# Questioning a nanobody interface with ribosomal protein eL38

An arginine projects from a helix of the eukaryotic large ribosomal subunit protein eL38, with leucines beside it and a proline-containing loop nearby. This is the target site for a 121-residue nanobody. All structures here are computed, so every effect on binding is a prediction rather than a measurement.

Target sequence: MPKQIQEIKDFLLTARRADAKSVKIKKNKDNVKFKVRCSRYLYTLVINDNEKADKLRQSLPPGLQVKDLKKSD

Starting nanobody: EVQLVESGGGLVQAGGSLRLSCAASGFIISKFILDWYRQAPGKQRVVVASIYPNDDPHYSNSVKGRFTISRDNAKNTVYLQMNSLKPEDTAVYYCAAFYIEDSPLYIIDYWGQGTQVTVSS

Predicted complex (target, then binder):
């Protein structure tokens, strides 16, 4: 069951958890969606600011599979 | 100059113990989330323990009950006590420090060079 995270800090803390497995990144026209898969839940963060989205991507911890999703999927 | 320097690694037999230390310089650890990661040969670097500024520790399932993370803000140092070591704990162990502010967005992610831990059967 997906859960929405409101803050970049909370998303990064979730992605740094030992049970975080992968992150999917989807760039849309007006936002960027980040989804981190953990053992039980999929957590989603929506960012409207491309500069903040780039900083978040660069700050993802090692050990995660990062997948960029195409807009037209 | 910012540094994180790990020490205390070495060769130990299964069932043994080691205590890793990570000394920080150039910044104050008190507001950082402090982590221990490990990287086994041919594997991705993964987190095994974290300690938050309020001294709230978190562990991976593979080390829970055997490893203890702690910190000493006065010595600017973080520790990993590793008990009941197993051959699968063999890895390079890395100390990391993480800090984030939201307004404005500011992220710090410091890493040490790593210390080798080898557990023989």
């Amino acid at each position: 069951m997906p859960k929405q995270i409101q803050e970049i800090k909370d998303f990064l803390l979730t992605a740094r958890r030992a049970d975080a497995k992968s992150v999917k990144i989807k760039k849309n026209k007006d936002n960027v969606k980040f989804k981190v898969r953990c053992s039980r839940y999929l957590y989603t963060l929506v960012i409207n600011d491309n500069e903040k989205a780039d900083k978040l991507r660069q700050s993802l911890p090692p050990g995660l599979q990062v997948k960029d999703l195409k807009k037209s999927d | 100059e910012v540094q994180l320097v790990e020490s205390g690694g070495g060769l130990v037999q299964a069932g043994g113990s080691l205590r890793l230390s990570c000394a920080a310089s150039g910044f104050i650890i008190s507001k950082f989330i402090l982590d221990w990661y490990r990287q086994a040969p041919g594997k991705q670097r993964v987190v095994v323990a974290s300690i938050y500024p309020n001294d709230d520790p978190h562990y991976s399932n593979s080390v829970k009950g055997r490893f203890t993370i702690s910190r000493d803000n006065a010595k600017n140092t973080v520790y990993l006590q590793m008990n009941s070591l197993k051959p699968e704990d063999t890895a390079v162990y890395y100390c990391a420090a993480f800090y984030i502010e939201d307004s404005p967005l500011y992220i710090i992610d410091y890493w040490g060079q790593g210390t080798q831990v080898t557990v023989s059967s």

Numbering is sequential along each chain and follows no antibody scheme. Residues belong to the nanobody unless marked as the target's.

At the start, Asp35 in CDR1 and Asp109 in CDR3 form salt bridges with target Arg16. Phe98 and Ile100 in CDR3 lie against the same helix, while framework residues Tyr37 and Trp111 meet target Pro62. Each round makes substitutions in the template, meaning the best design so far, and only an improvement replaces it.

## CDR3 along the target helix

Round 1. Is L105V, in CDR3, a predicted gain or loss for binding?

Result: Seemingly a loss. Leu105 reaches target Ile8, Lys52 and Lys55, whereas the shorter valine finds no lasting partner. Ile107 also leaves target Ser59. New hydrogen bonds from CDR2 to the target backbone apparently fail to compensate, and the template stands.

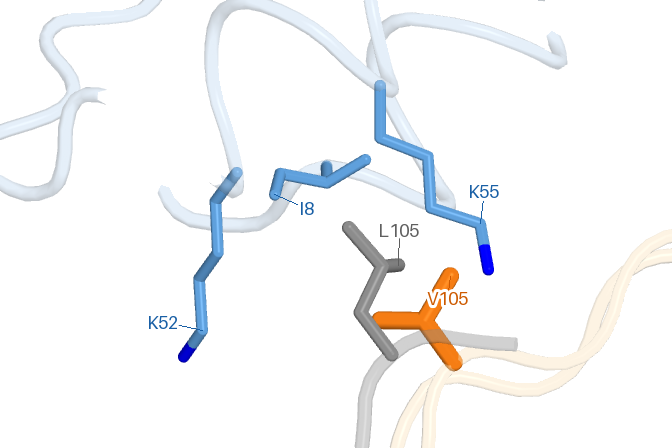
L105V, with the old side chain in gray, the new one in orange, and target Ile8, Lys52 and Lys55 in blue. These views use one predicted model apiece and draw its polar contacts as dashes; the text counts only contacts that most of the models share.

Round 2. Is I100L bad news for predicted binding?

Result: Yes, it is bad news. Ile100 rests against target Ile8, Lys9 and Leu12, but the leucine variant cannot be placed reliably. The two side chains are equal in size, which suggests that the position of the branch matters. Ile100 stays.

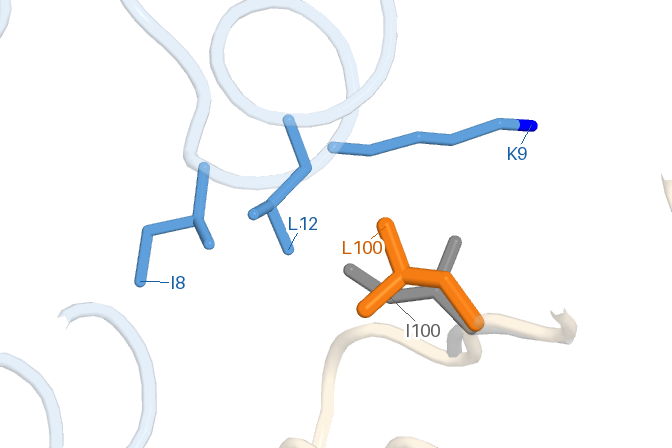
I100L beside target Ile8, Lys9 and Leu12.

Round 3. Does F98Y/I100D/D102Y improve recognition of the target?

Result: No, predicted recognition worsens greatly. In the template, Phe98 covers target Leu12, Leu13 and Arg16, Ile100 lies alongside, and Asp102 sits near the like charge of target Glu7. The variant has no dependable binding mode and is dropped. Burying a hydroxyl and a carboxylate against nonpolar residues may be costly, though no single substitution can be blamed.

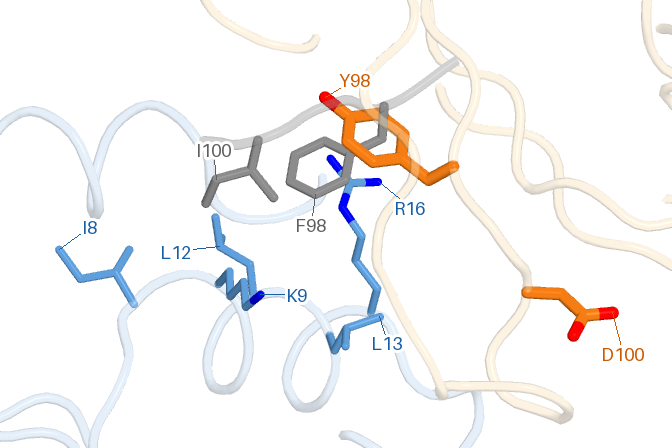
F98Y and I100D with target Ile8, Lys9, Leu12, Leu13 and Arg16.

## CDR1 and the margins of CDR3

Round 4. How does I33A, in CDR1, affect recognition?

Result: Predicted recognition improves. Both isoleucine and alanine only graze target Leu13, but their surroundings change. Ser50 gains a hydrogen bond to the backbone of target Ala18, and Tyr52 bonds to the backbone of target Leu13 and Arg16. The smaller residue may let CDR2 settle closer, even as Gln44 leaves target Gly63 and Leu105 leaves target Ile8 and Lys52. I33A enters the template.

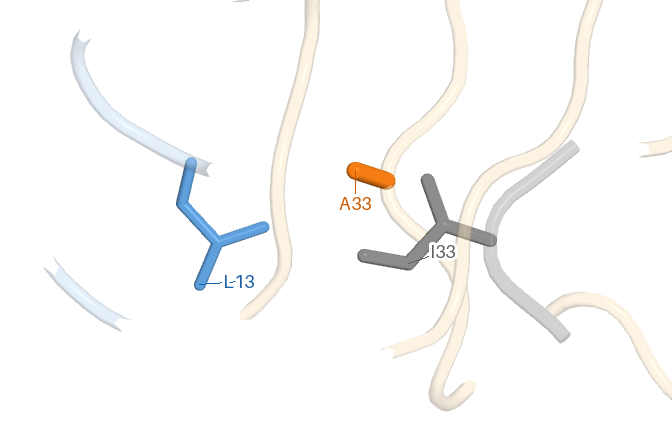
I33A next to target Leu13.

Round 5. Should L105T be considered a gain-of-binding variant?

Result: No, it is predicted to lose binding. Leu105 still touches target Lys55 in this template, while the smaller, more polar threonine holds no stable contact. Tyr52 also trades its hydrogen bonds to the backbone of target Arg16 and Arg17 for one to target Thr14. Either change could contribute, and the template is unchanged.

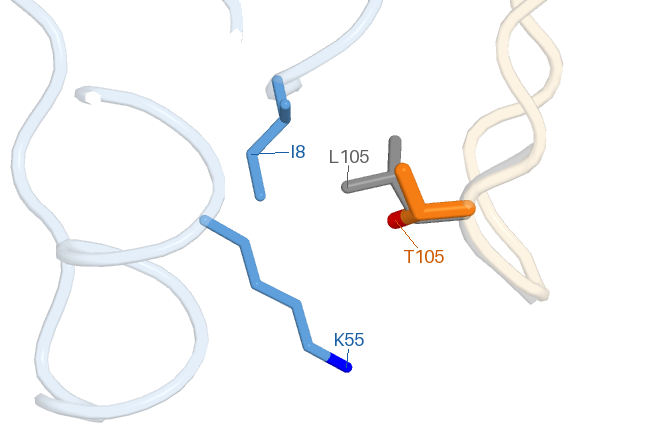
L105T with target Ile8 and Lys55.

Round 6. Would you call A97E, at the base of CDR3, a gain or a loss?

Result: A predicted loss. Ala97 lies at the fringe of target Arg16, yet glutamate forms no salt bridge there, nor any other persistent contact. Tyr52 loses its hold on that arginine, and His58 leaves target Asp19. A larger, charged residue without a partner may disturb its neighbours, and Ala97 is kept.

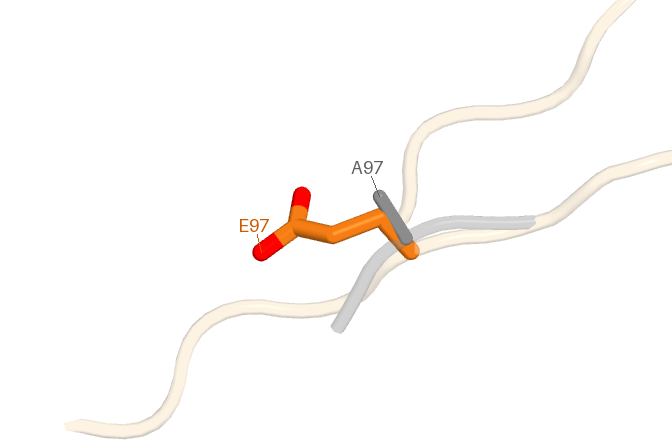
A97E, with no target residue close enough to be drawn.

## The centre of the interface and its flanks

Round 7. May I ask whether A33Y/Y59D/F98V is bad news for binding?

Result: Yes, the predicted loss is large. Tyr33 presses against target Leu13, Asp59 gives up the faint contact of Tyr59 with target Ala18 and Asp19, and Val98 keeps target Arg16 but loses target Leu12 and Leu13. The CDR2 hydrogen bonds gained in round 4 disappear. Removing the central ring and refilling position 33 are both plausible causes, and nothing is carried forward.

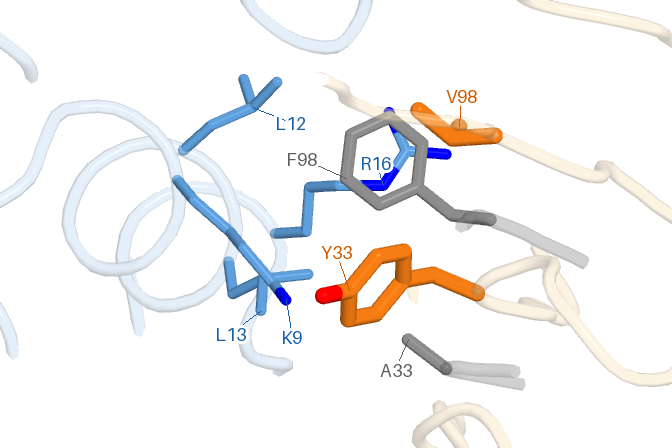
F98V and A33Y with target Lys9, Leu12, Leu13 and Arg16.

Round 8. Does F98R/I100L/D102E confer better recognition?

Result: No, modelled recognition is far worse. The template's Phe98, Ile100 and Asp102 follow the target helix from Lys9 to Arg16, but the variant finds no convincing placement. Arginine at 98 would bring positive charge beside target Arg16, and I100L is already unfavorable alone in round 2. Their shares cannot be separated, and the template holds.

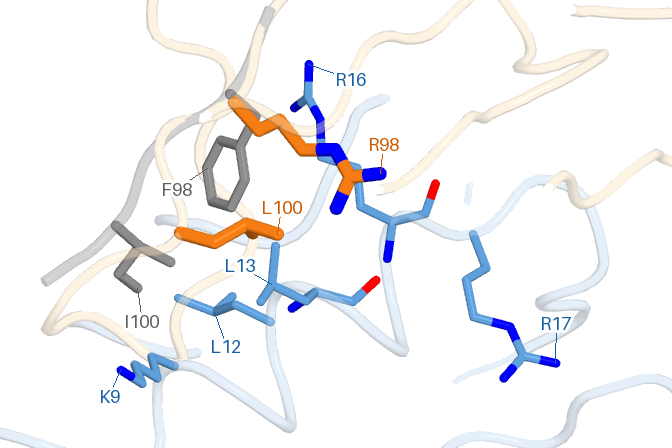
F98R and I100L laid onto the template's pose, with target Lys9, Leu12, Leu13, Arg16 and Arg17.

Round 9. What does D35G/Y59W/F98S do to recognition?

Result: Predicted recognition suffers badly. Glycine cannot supply the salt bridge from Asp35 to target Arg16, serine lacks the ring that covers the target leucines, and tryptophan adds bulk at peripheral position 59. The variant's position on the target is uncertain, so stripping the arginine of its partners is only a likely explanation. The set is discarded.

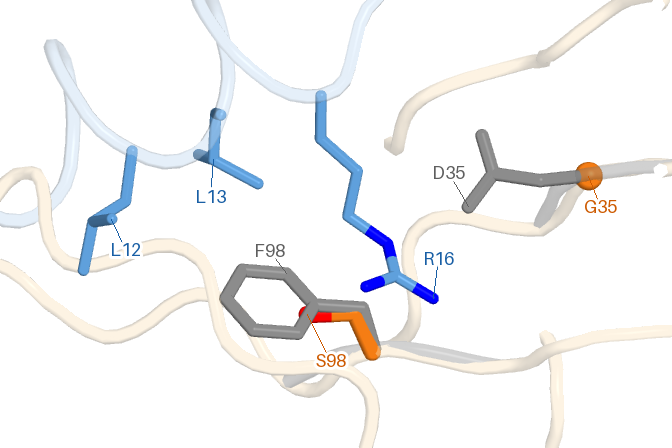
F98S and D35G laid onto the template's pose, with target Leu12, Leu13 and Arg16.

## The edge of CDR2

Round 10. Does Y59N count as a gain-of-binding variant?

Result: No, it is expected to lose binding. Tyrosine and asparagine both merely brush target Ala18 and Asp19, so the contacts do not explain the difference. Tyr59 remains.

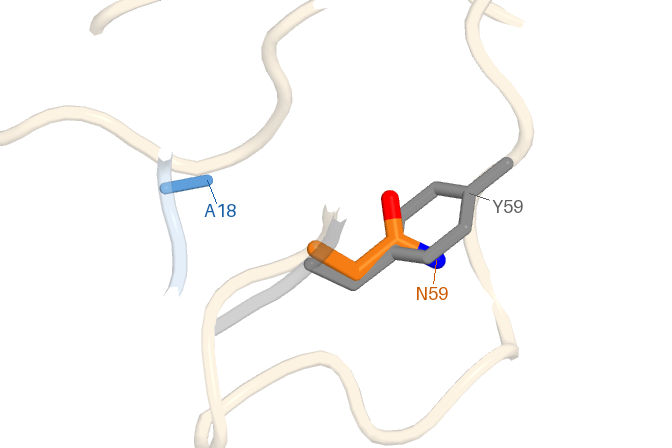
Y59N near target Ala18.

## CDR3 beside target Lys9

Round 11. In your view, is D102S a gain or a loss for predicted binding?

Result: Seemingly neither; a wash. Serine removes the negative charge near target Glu7 and preserves the hydrogen bond to the backbone of target Lys9, but it loses the aspartate's packing against that lysine. The effects may cancel, and the template keeps Asp102.

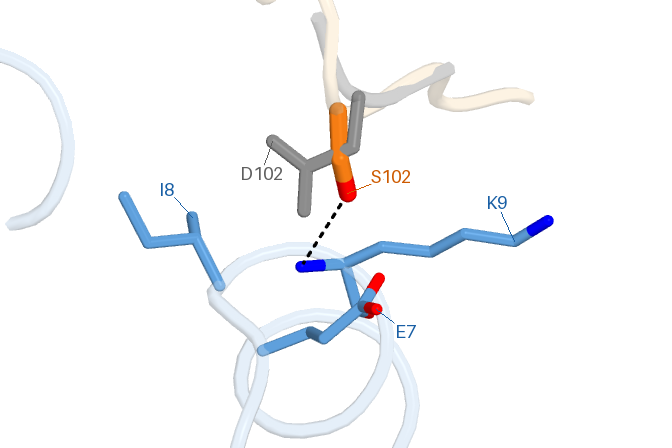
D102S with target Glu7, Ile8 and Lys9.

Round 12. Does I100V spell bad news for binding?

Result: No, the prediction is good news. Valine retains contact with target Lys9 and Leu13 while giving up target Leu12, and Leu105 regains target Ile8. Like isoleucine and unlike leucine, valine branches at its beta carbon, so it may preserve a suitable shape in less space. I100V joins I33A in the template.

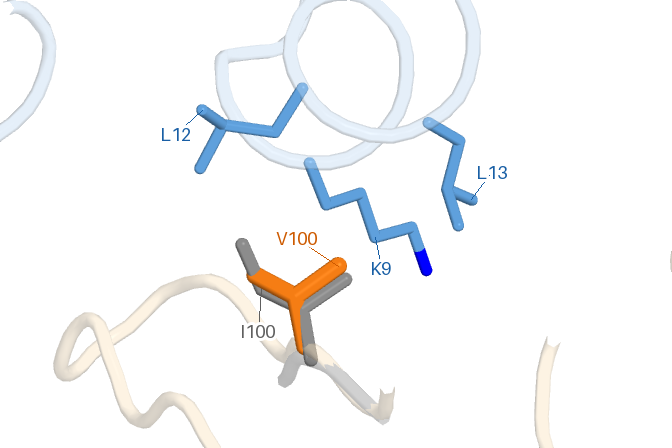
I100V with target Lys9, Leu12 and Leu13.

## Around target Arg16

Round 13. Does F98D improve recognition of the target?

Result: No, computed recognition worsens sharply. Phe98 spans target Leu12, Leu13 and Arg16, while the aspartate variant yields no trustworthy complex. An acid might seem a natural partner for arginine, but this spot appears to need nonpolar cover for the leucines. Phe98 stays.

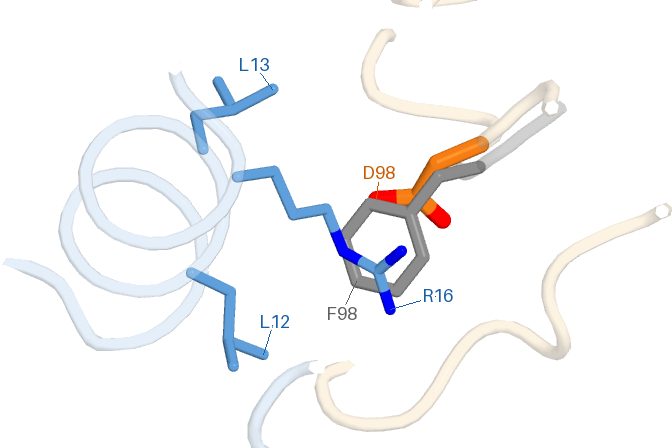
F98D with target Leu12, Leu13 and Arg16.

Round 14. Could you help me understand the effect of Y52E/H58E/F98W?

Result: Predicted recognition suffers greatly. Glu52 loses the tyrosine's packing and backbone hydrogen bonds with target Leu13, Arg16 and Arg17. Glu58 loses the histidine's contact with target Arg17 and puts a like charge beside target Asp19. Trp98 touches target Arg16 but misses the leucines. These changes arrive together, so the cause is unresolved, and none is retained.

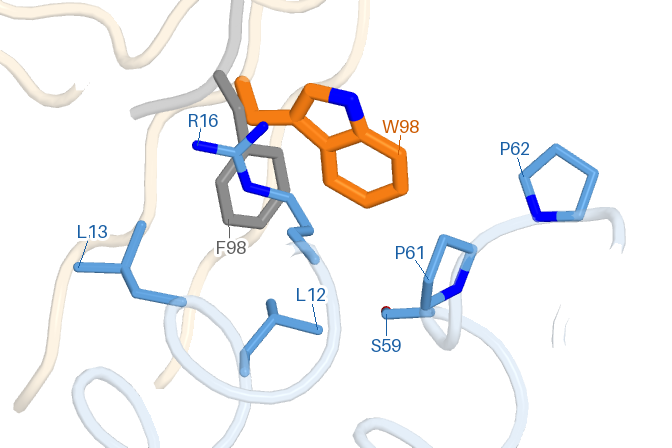
F98W with target Leu12, Leu13, Arg16, Ser59, Pro61 and Pro62.

Round 15. Should D109H be regarded as gaining binding?

Result: No, it loses binding in the model. Histidine lies against target Arg16 and forms a hydrogen bond to it, but the aspartate's salt bridge is gone. Charge pairing appears to be worth more here than a largely neutral contact, and Asp109 is kept.

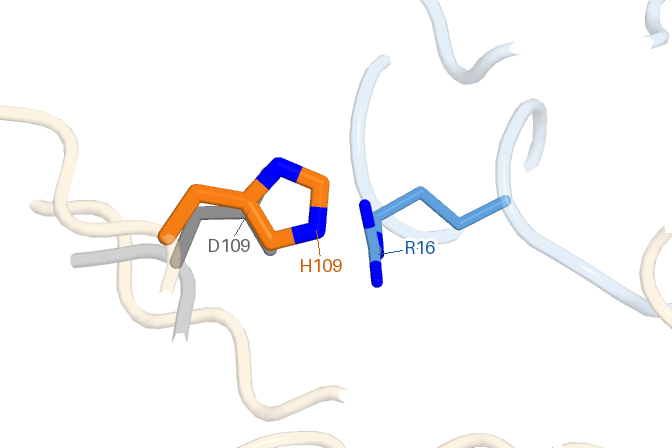
D109H beside target Arg16.

Round 16. Is F98W on its own a gain or a loss?

Result: A large predicted loss. Tryptophan meets target Leu12, Leu13 and Arg16 just as phenylalanine does. However, Tyr52 loses target Arg16 and His58 loses target Asp19, suggesting that the larger ring displaces CDR2. Touching the same residues need not mean fitting equally well, and the template stands.

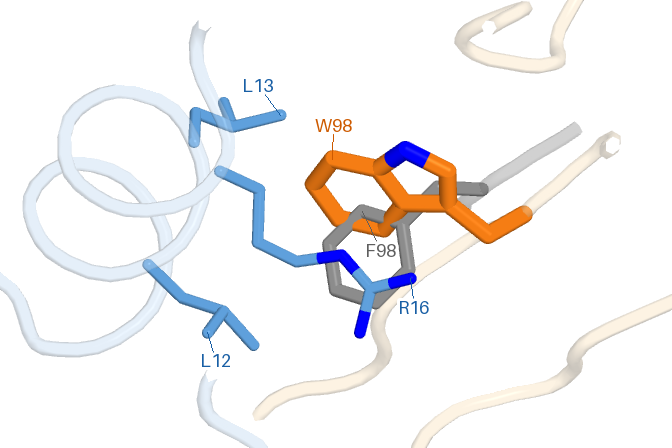
F98W with target Leu12, Leu13 and Arg16.

## The rim formed by CDR3 and CDR2

Round 17. Is I107V, in CDR3, bad news for predicted binding?

Result: No, it is neither good nor bad. Both side chains only skim target Leu12 and Ser59, so the extra carbon probably contributes little. Ile107 stays.

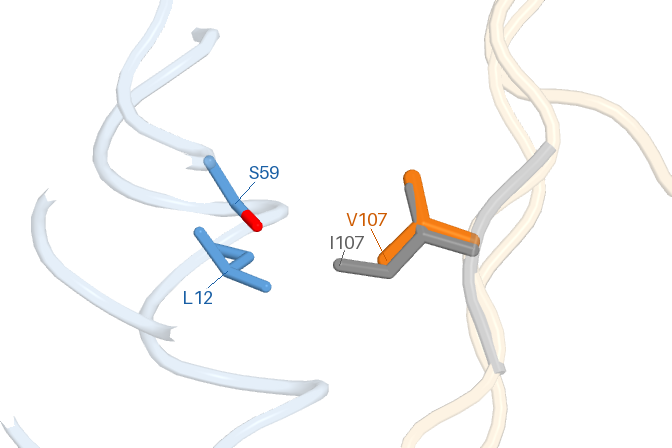
I107V near target Leu12 and Ser59.

Round 18. Does Y52E/D102S/L105T confer improved recognition?

Result: Yes, predicted recognition improves. Glu52 gives up the tyrosine's broad contacts and only brushes target Arg17, against which Ser50 now rests. Ser102 keeps both the backbone hydrogen bond and the packing with target Lys9, without a like charge near target Glu7. Thr105 lets go of target Ile8 and Lys55.

Better charge matching may help, but the contacts do not fully explain the gain. On earlier templates, D102S alone is neutral and L105T alone is unfavorable, while Y52E is never isolated. The credit belongs to the combination, which enters the template.

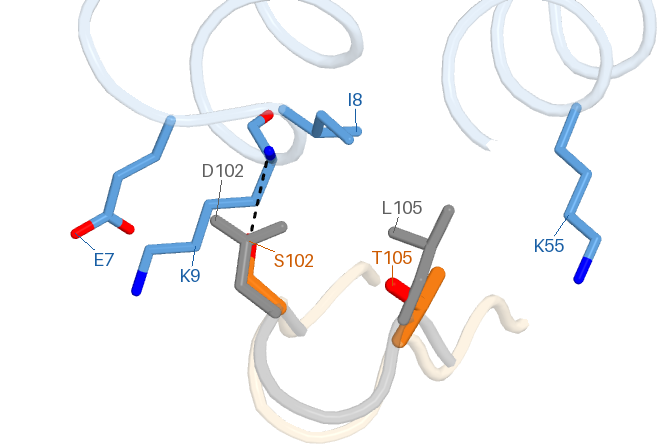
D102S and L105T with target Glu7, Ile8, Lys9 and Lys55.

## The whole interface

The best design is the round 18 variant, which carries I33A/Y52E/I100V/D102S/L105T. It is predicted to bind far better than the starting nanobody, and its interface is modelled with confidence.

Final nanobody: EVQLVESGGGLVQAGGSLRLSCAASGFIISKFALDWYRQAPGKQRVVVASIEPNDDPHYSNSVKGRFTISRDNAKNTVYLQMNSLKPEDTAVYYCAAFYVESSPTYIIDYWGQGTQVTVSS

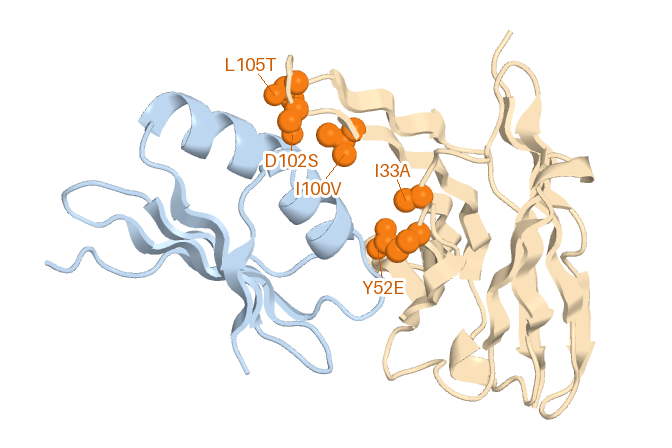
The final complex, with the target in pale blue, the nanobody in pale orange, and side chains that differ from the start as orange spheres.

What does eL38 want from a binder? The predictions favor acids at 35 and 109 to pair with target Arg16, and phenylalanine at 98 to cover that arginine along with target Leu12 and Leu13. They also favor a small residue at 33 and a compact, beta-branched, nonpolar one at 100.

Around this centre, the final model has Glu101 in a salt bridge with target Lys9 and Ser102 bonded to that lysine's backbone. Val47, Ser50 and His58 line the target loop from Arg17 to Asp19, while aromatic Tyr37 and Trp111 rest on target Pro62.

The predictions disfavor an acid or a larger ring at 98, leucine at 100, glutamate at 97, asparagine at 59, and losing the charge at 109. Positions 52, 102 and 105 are best judged together, since shortening Leu105 alone weakens predicted binding, yet threonine there is part of the most favorable combination.